Interviewer: The starting design is a 65-residue minibinder: MDDDSVLAFRIDIEVESVDDEGRLRTRVKPTILEPSPDFSDIDGITVFVSPSANGILGFELNRAN

Its target is a Streptomyces acyl-CoA thioesterase: MYTHPLQLRWADVDSYGHVNNAVISSYLEEVRARLLDDLLPSEEAERRRKAFVVSQLEIAFKAPLSYRKESVSVDVWVISARGSRLQLGYAVRDVKRIYATATTVMAAFDLDEGRPRRLTDEELAFLAGYMKPEADEAQSN

This is the structural model for those sequences.
């Protein structure tokens, strides 16, 4: 599991003093990008052949996130990774409560061929390091 | 009681095509999964999708008049 502290921005707060729900989805994108950064090839042509695209987002808003100076913790973890499919789980939280939970389904994708591709052995080995301890379907082999 | 307010939704994204520059054309289907009293005036979701890989740019909750 990867956890990143995110500072709240005043500009993202609505008239009720809460972070806008749509902005909370950008927290998920930020932490996902940070998790997957180590898989990003240095050459642009290779990045296009080893892309990931979002095919599904589910998000549930559990509690309003009030503006404050303290950062929130944003967790991301691998639920499953096999074939061309990568499923990620997320939580936006602090030590006291969960503000939002989410999942994304990602497809490993070749942008040059315009189609899904298989996850590589290197990608699978990397992603296995970020599975939660209770969710170990991919490790049974 | 107010702590029980939950909005949950799903956005399904299907890649229809990819152009010569790697930009995605997508079909997007939002579904509200758990409406709550605090969001009872929400009747839809407008989704902003990046033409590049990896991105939902954002969404707006559409309010019923």
């Amino acid at each position: 599991m990867y956890t990143h502290p995110l500072q709240l921005r005043w500009a993202d707060v609505d008239s009720y003093g809460h972070v806008n729900n749509a902005v909370i989805s950008s927290y998920l994108e930020e932490v996902r990008a940070r998790l997957l950064d180590d898989l990003l090839p240095s050459e642009e042509a290779e990045r296009r052949r080893k892309a990931f695209v979002v095919s599904q987002l589910e998000i549930a808003f559990k509690a309003p996130l009030s503006y404050r100076k303290e950062s929130v913790s944003v967790d991301v973890w691998v639920i499953s990774a096999r074939g061309s499919r990568l499923q990620l789980g997320y939580a936006v939280r602090d030590v006291k409560r969960i503000y939002a939970t989410a999942t994304t389904v990602m497809a490993a994708f070749d942008l040059d061929e315009g189609r899904p591709r298989r996850l590589t052995d290197e990608e699978l080995a990397f992603l296995a390091g970020y599975m939660k301890p209770e969710a170990d379907e991919a490790q049974s082999n | 009681m107010d702590d029980d307010s939950v909005l949950a939704f799903r956005i399904d994204i299907e890649v229809e095509s990819v152009d010569d520059e790697g930009r995605l054309r997508t079909r997007v289907k939002p579904t509200i999964l758990e409406p709550s009293p605090d969001f009872s005036d929400i009747d839809g979701i407008t989704v902003f999708v990046s033409p590049s890989a990896n991105g939902i740019l954002g969404f707006e909750l559409n309010r019923a008049n």

How do they sit together?

Designer: Every structure and effect here is predicted by a model, with no binding measured. The binder's first strand pairs with a target strand, its L7, F9, I11 and I13 making backbone hydrogen bonds to target F61, I59, L57 and S55, respectively. Binder V15 and V18 reach target F109, while binder F59, on the fourth strand, rests against target F61 and the helix carrying N21, A22 and S25.

Interviewer: What do the binder substitutions D3W and F59D do?

Designer: Predicted affinity is far lower, and no reliable pose emerges. Binder loop residue D3 has no stable contact to lose, so I suspect F59D, which puts a charge where a ring meets the target's helix and F61.

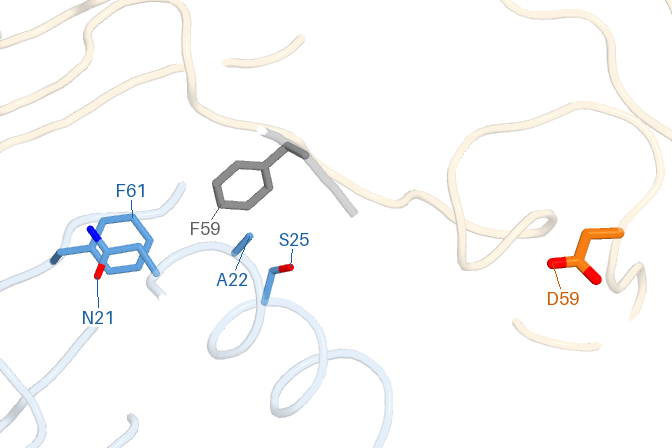
F59D overlaid on the baseline pose near target N21, A22, S25 and F61, with the old side chain gray, the new one orange and target residues blue. Each close-up shows one of several predicted models, with close polar atoms joined by dashes; the discussion ignores those that don't recur across predictions.

Interviewer: And I13D with E21D?

Designer: This mutant has far lower predicted affinity and cannot be placed confidently. Binder I13 lies against target V54 and S55, while binder E21 is an unengaged loop residue. Partly burying aspartate at 13 is probably costly.

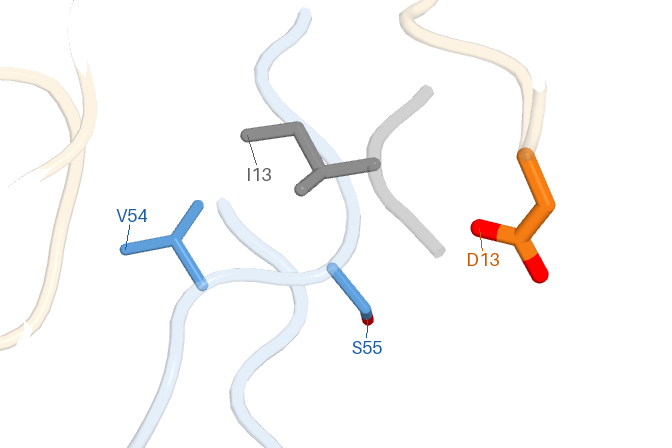
I13D overlaid on the baseline pose beside target V54 and S55.

Interviewer: How about D20W, E21W and L33R?

Designer: Modelled affinity is lower. In the binder loop, W20 grazes target R48 and W21 gains a backbone hydrogen bond to it. On the second strand, R33 replaces leucine's packing against target E58 with a salt bridge. These added polar contacts don't explain the decline.

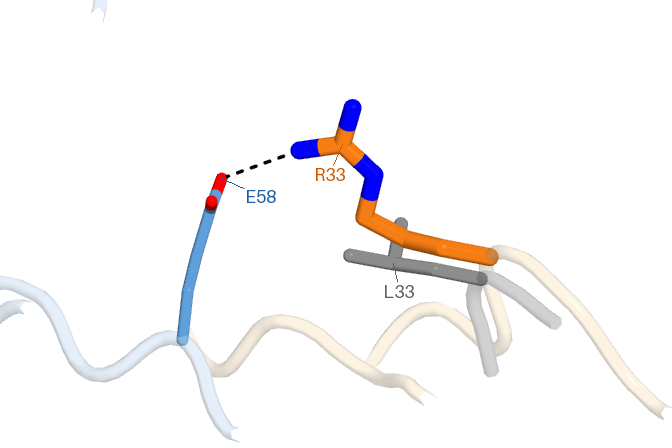
L33R beside target E58.

Interviewer: What about R10N, D12Q and G22D?

Designer: They lower predicted affinity. Binder position 10 trades its salt bridge to target E58 for a hydrogen bond, and position 12 loses its hydrogen bond to target Q56. Those losses seem to outweigh the gains, including a salt bridge from binder D22 to target R48.

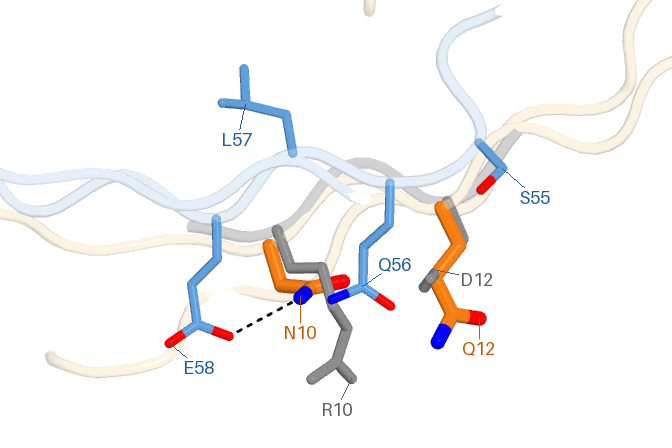
R10N and D12Q along target S55, Q56, L57 and E58.

Interviewer: How do S5D, A8L and L33T fare?

Designer: Computed affinity comes out lower. Binder D5 only brushes target F61, and L8 keeps alanine's contact with target A60, but T33 lets go of target E58. That lost packing may be responsible, despite gains elsewhere.

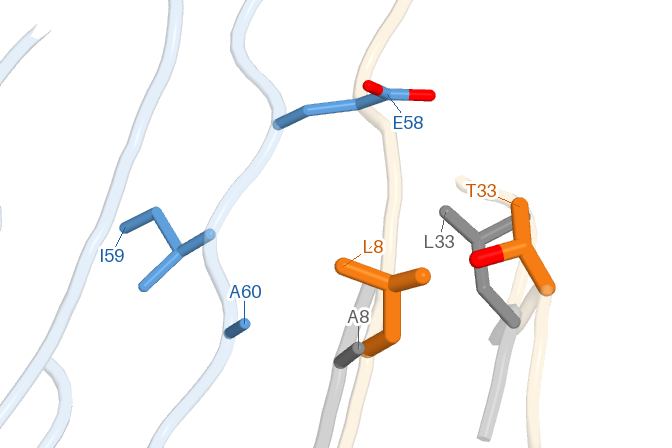
A8L and L33T near target E58, I59 and A60.

Interviewer: Take R10K, I13E and G22F.

Designer: Predicted affinity is much lower, with no dependable pose. Lysine keeps the charge facing target E58, and binder G22 hardly reaches target L111 in the baseline. Another acid at binder position 13, beside the target's nonpolar V54, is my main suspect.

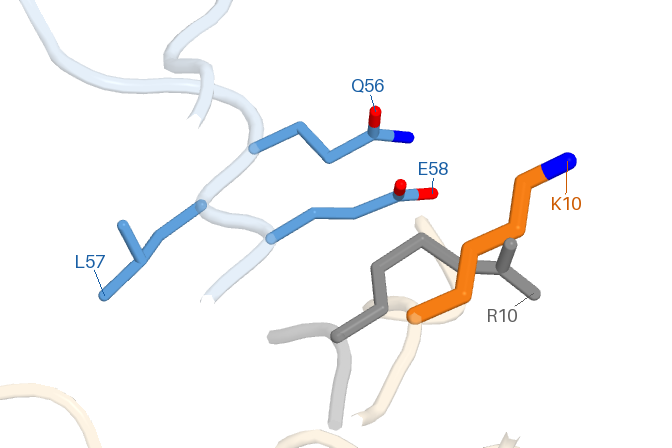
R10K overlaid on the baseline pose by target Q56, L57 and E58.

Interviewer: What happens with F9H, R10Y and G22L?

Designer: The model gives far lower affinity and no settled placement. Histidine is more polar than the phenylalanine covering target I59 and F61, and tyrosine cannot form a salt bridge with target E58. Either could hurt, as could replacing the flexible glycine.

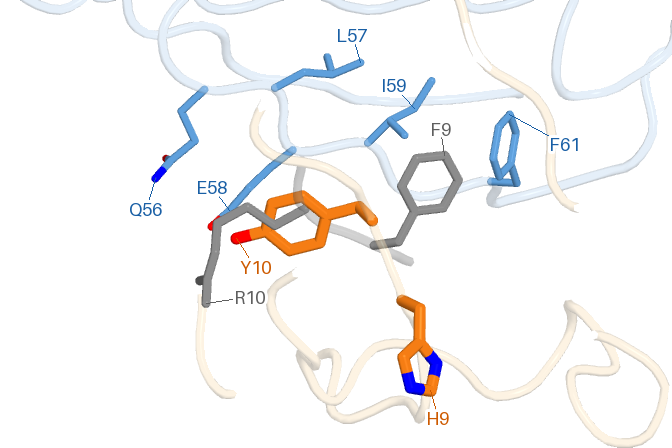
F9H and R10Y overlaid on the baseline pose near target Q56, E58, I59 and F61.

Interviewer: And D3N with F9Q?

Designer: Predicted affinity is again far lower, and the pose uncertain. Since binder D3 has no lasting contact, the likelier cause is polar glutamine facing the target's hydrophobic I59 and F61.

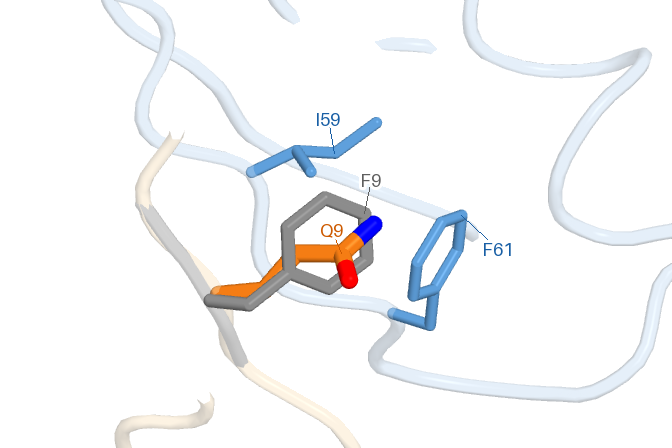
F9Q with target I59 and F61.

Interviewer: What comes of R10I, I13E and N54D?

Designer: Much lower computed affinity, without a trustworthy pose. The mutant removes the charge paired with target E58, puts an acid at binder position 13, and alters a loop residue that has a backbone hydrogen bond to target R32. Their effects can't be separated.

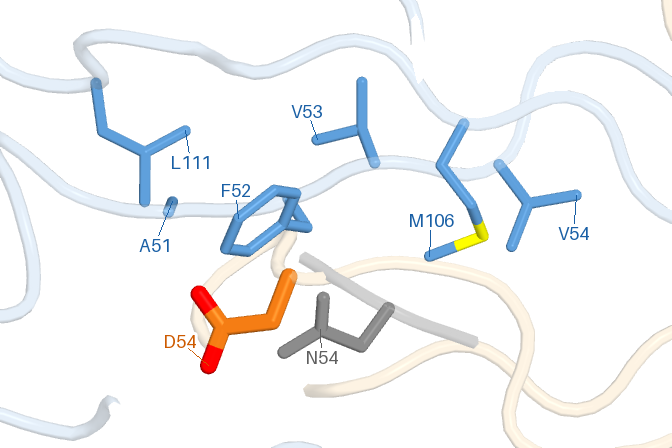
N54D with target F52, V53 and V54.

Interviewer: How about V6L, E16V and I56V?

Designer: Predicted affinity is about the same, so the starting design remains the baseline. Binder L6 pairs with the backbone of target F61 and touches K62 and A63, while binder V16 stays clear. Binder position 56 exchanges packing against target L57 for a backbone hydrogen bond to target E29. The added contacts bring no evident benefit.

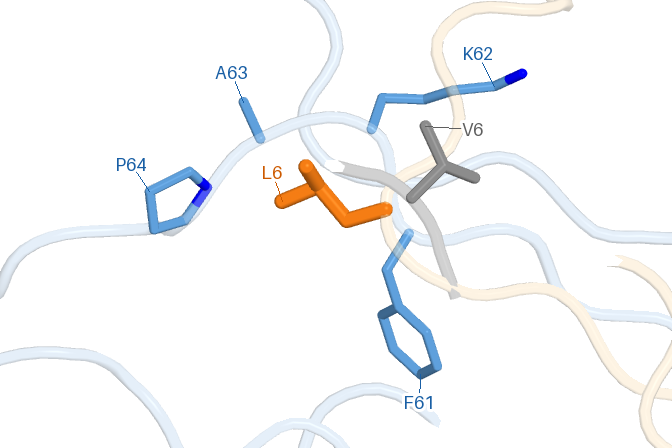
V6L beside target F61, K62, A63 and P64.

Interviewer: And D12E with F59D?

Designer: Modelled affinity is far lower, with no convincing pose. Glutamate lengthens the side chain bonded to target Q56, a mild change. The recurrence of F59D suggests that the site by the target helix tolerates aspartate poorly.

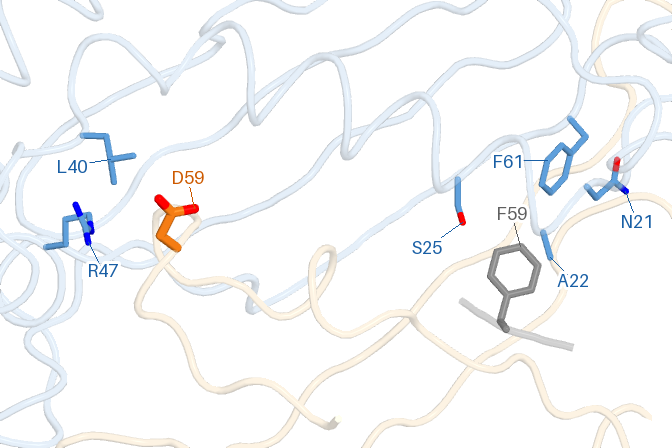
F59D overlaid on the baseline pose near target N21, A22, S25 and F61.

Interviewer: What do A8F and F9W give?

Designer: Lower predicted affinity and an uncertain pose. Both stay hydrophobic but add bulk over target I59, A60 and F61, so crowding is a plausible cause.

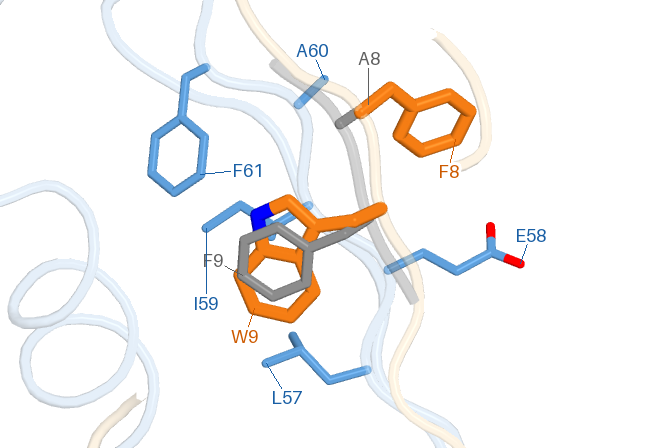
A8F and F9W with target I59, A60 and F61.

Interviewer: Consider V15L with L33R.

Designer: Affinity is predicted to be lower. Binder L15 still meets target F109, and R33 again forms a salt bridge with target E58. Leucine's packing at 33 may be worth more than a charge pair, which must compete with water, though V15L could contribute.

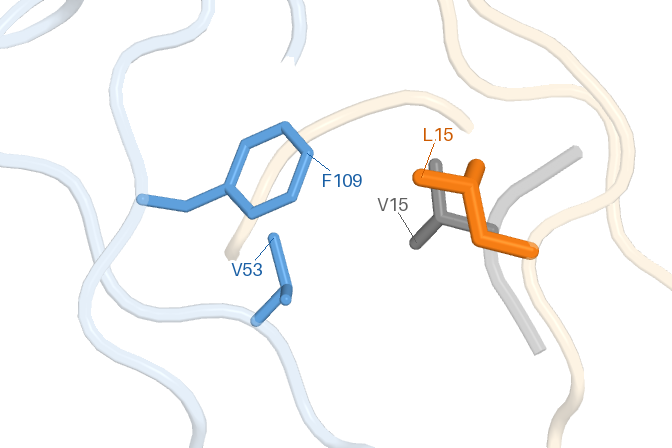
V15L near target V53 and F109.

Interviewer: What about F9I and I13V?

Designer: Computed affinity is essentially unchanged, and the baseline stays. Both residues keep their backbone bonds, although binder I9 no longer reaches target F61, nor V13 target V54. Smaller branched hydrophobics, which suit strands, appear acceptable here.

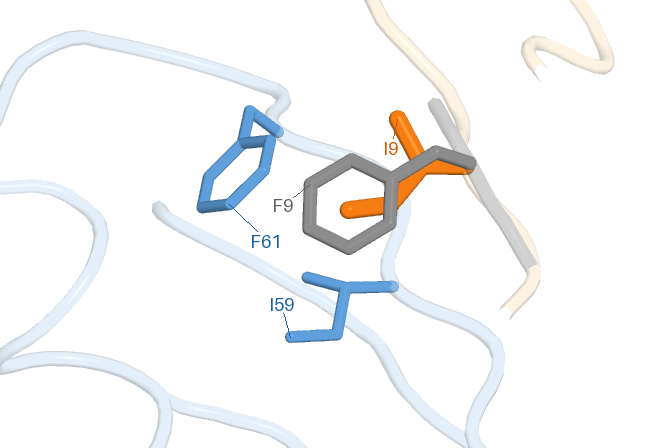
F9I beside target I59 and F61.

Interviewer: And S5A, F9I and A53N?

Designer: Predicted affinity is higher, and this mutant becomes the baseline. In the binder loop, N53 makes a backbone-to-backbone hydrogen bond with target V54, where alanine only skims the surface. Neighboring N54 now bonds to and leans against target V54, though binder I13 loses its contact there. Binder A5 remains peripheral, and I9 holds target I59. The loop's new anchoring is the likeliest explanation, but no substitution is isolated.

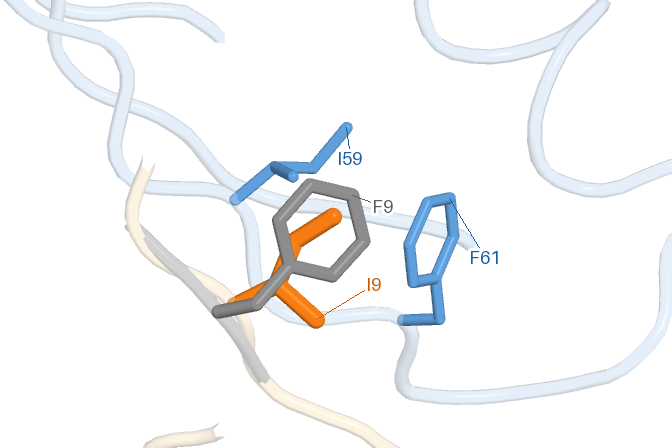
F9I with target I59 and F61.

Interviewer: From that baseline, what do V15T and G55A do?

Designer: Modelled affinity is higher, so both carry forward. Binder T15 keeps valine's contact with target F109. Binder A55 settles against E29 on a target helix, which glycine scarcely touches. Its methyl group may fill a gap and stiffen the loop, though threonine could share the credit.

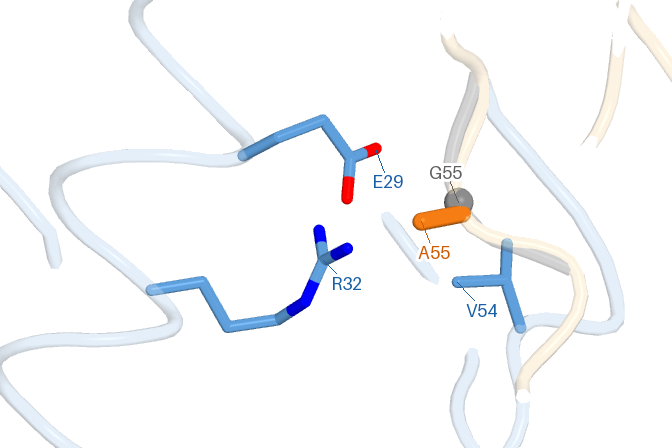
G55A near target E29, R32 and V54.

Interviewer: How do D4Q and S52R fare?

Designer: Predicted affinity holds about level, and neither is kept. Binder Q4 gives up the salt bridge that D4 makes with target K62 in this baseline, while R52, like serine, only grazes target L111. That loop salt bridge seems dispensable.

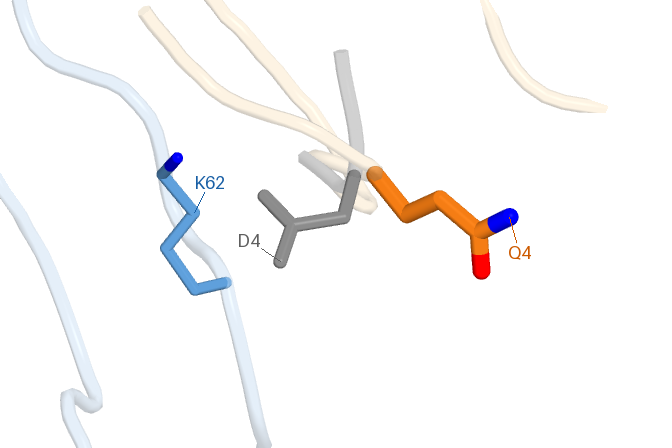
D4Q beside target K62.

Interviewer: Which design comes out best overall?

Designer: The one carrying S5A, F9I, V15T, A53N and G55A: MDDDAVLAIRIDIETESVDDEGRLRTRVKPTILEPSPDFSDIDGITVFVSPSNNAILGFELNRAN

Its predicted affinity is far higher than the starting design's, and its interface is modelled with confidence.

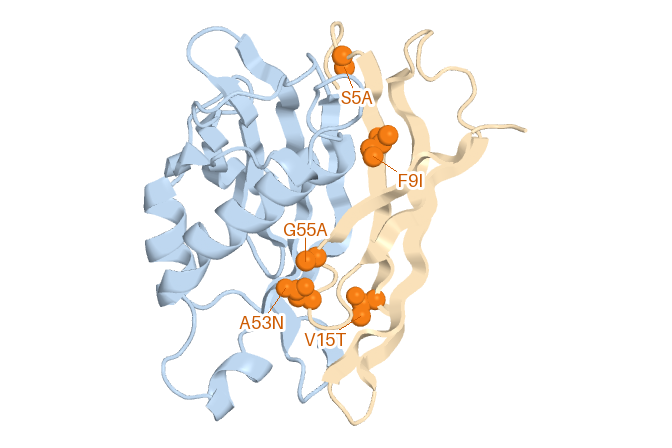
The final complex, with the target pale blue, the binder pale orange and side chains that differ from the start as orange spheres.

Interviewer: What does this target want from a binder?

Designer: The predictions favor a strand, binder positions 6 to 13, paired with the target's backbone from F61 to S55. Binder positions 9 and 13 suit hydrophobic side chains: phenylalanine or isoleucine at 9, isoleucine or valine at 13. The polar target residues Q56 and E58 are well served by binder D12 and R10, with L33 alongside. Binder F59 covers the helix near target A22, and binder T15 and V18 meet target F109. Also favored is a loop with N53 and N54 against target V54 and a small A55 against target E29.

The predictions disfavor acids at binder positions 13 and 59, polar residues at 9, extra bulk at 8 and 9, and replacing R10 or L33, although each lesson is inferred from combined substitutions. An added salt bridge is no guarantee of higher predicted affinity.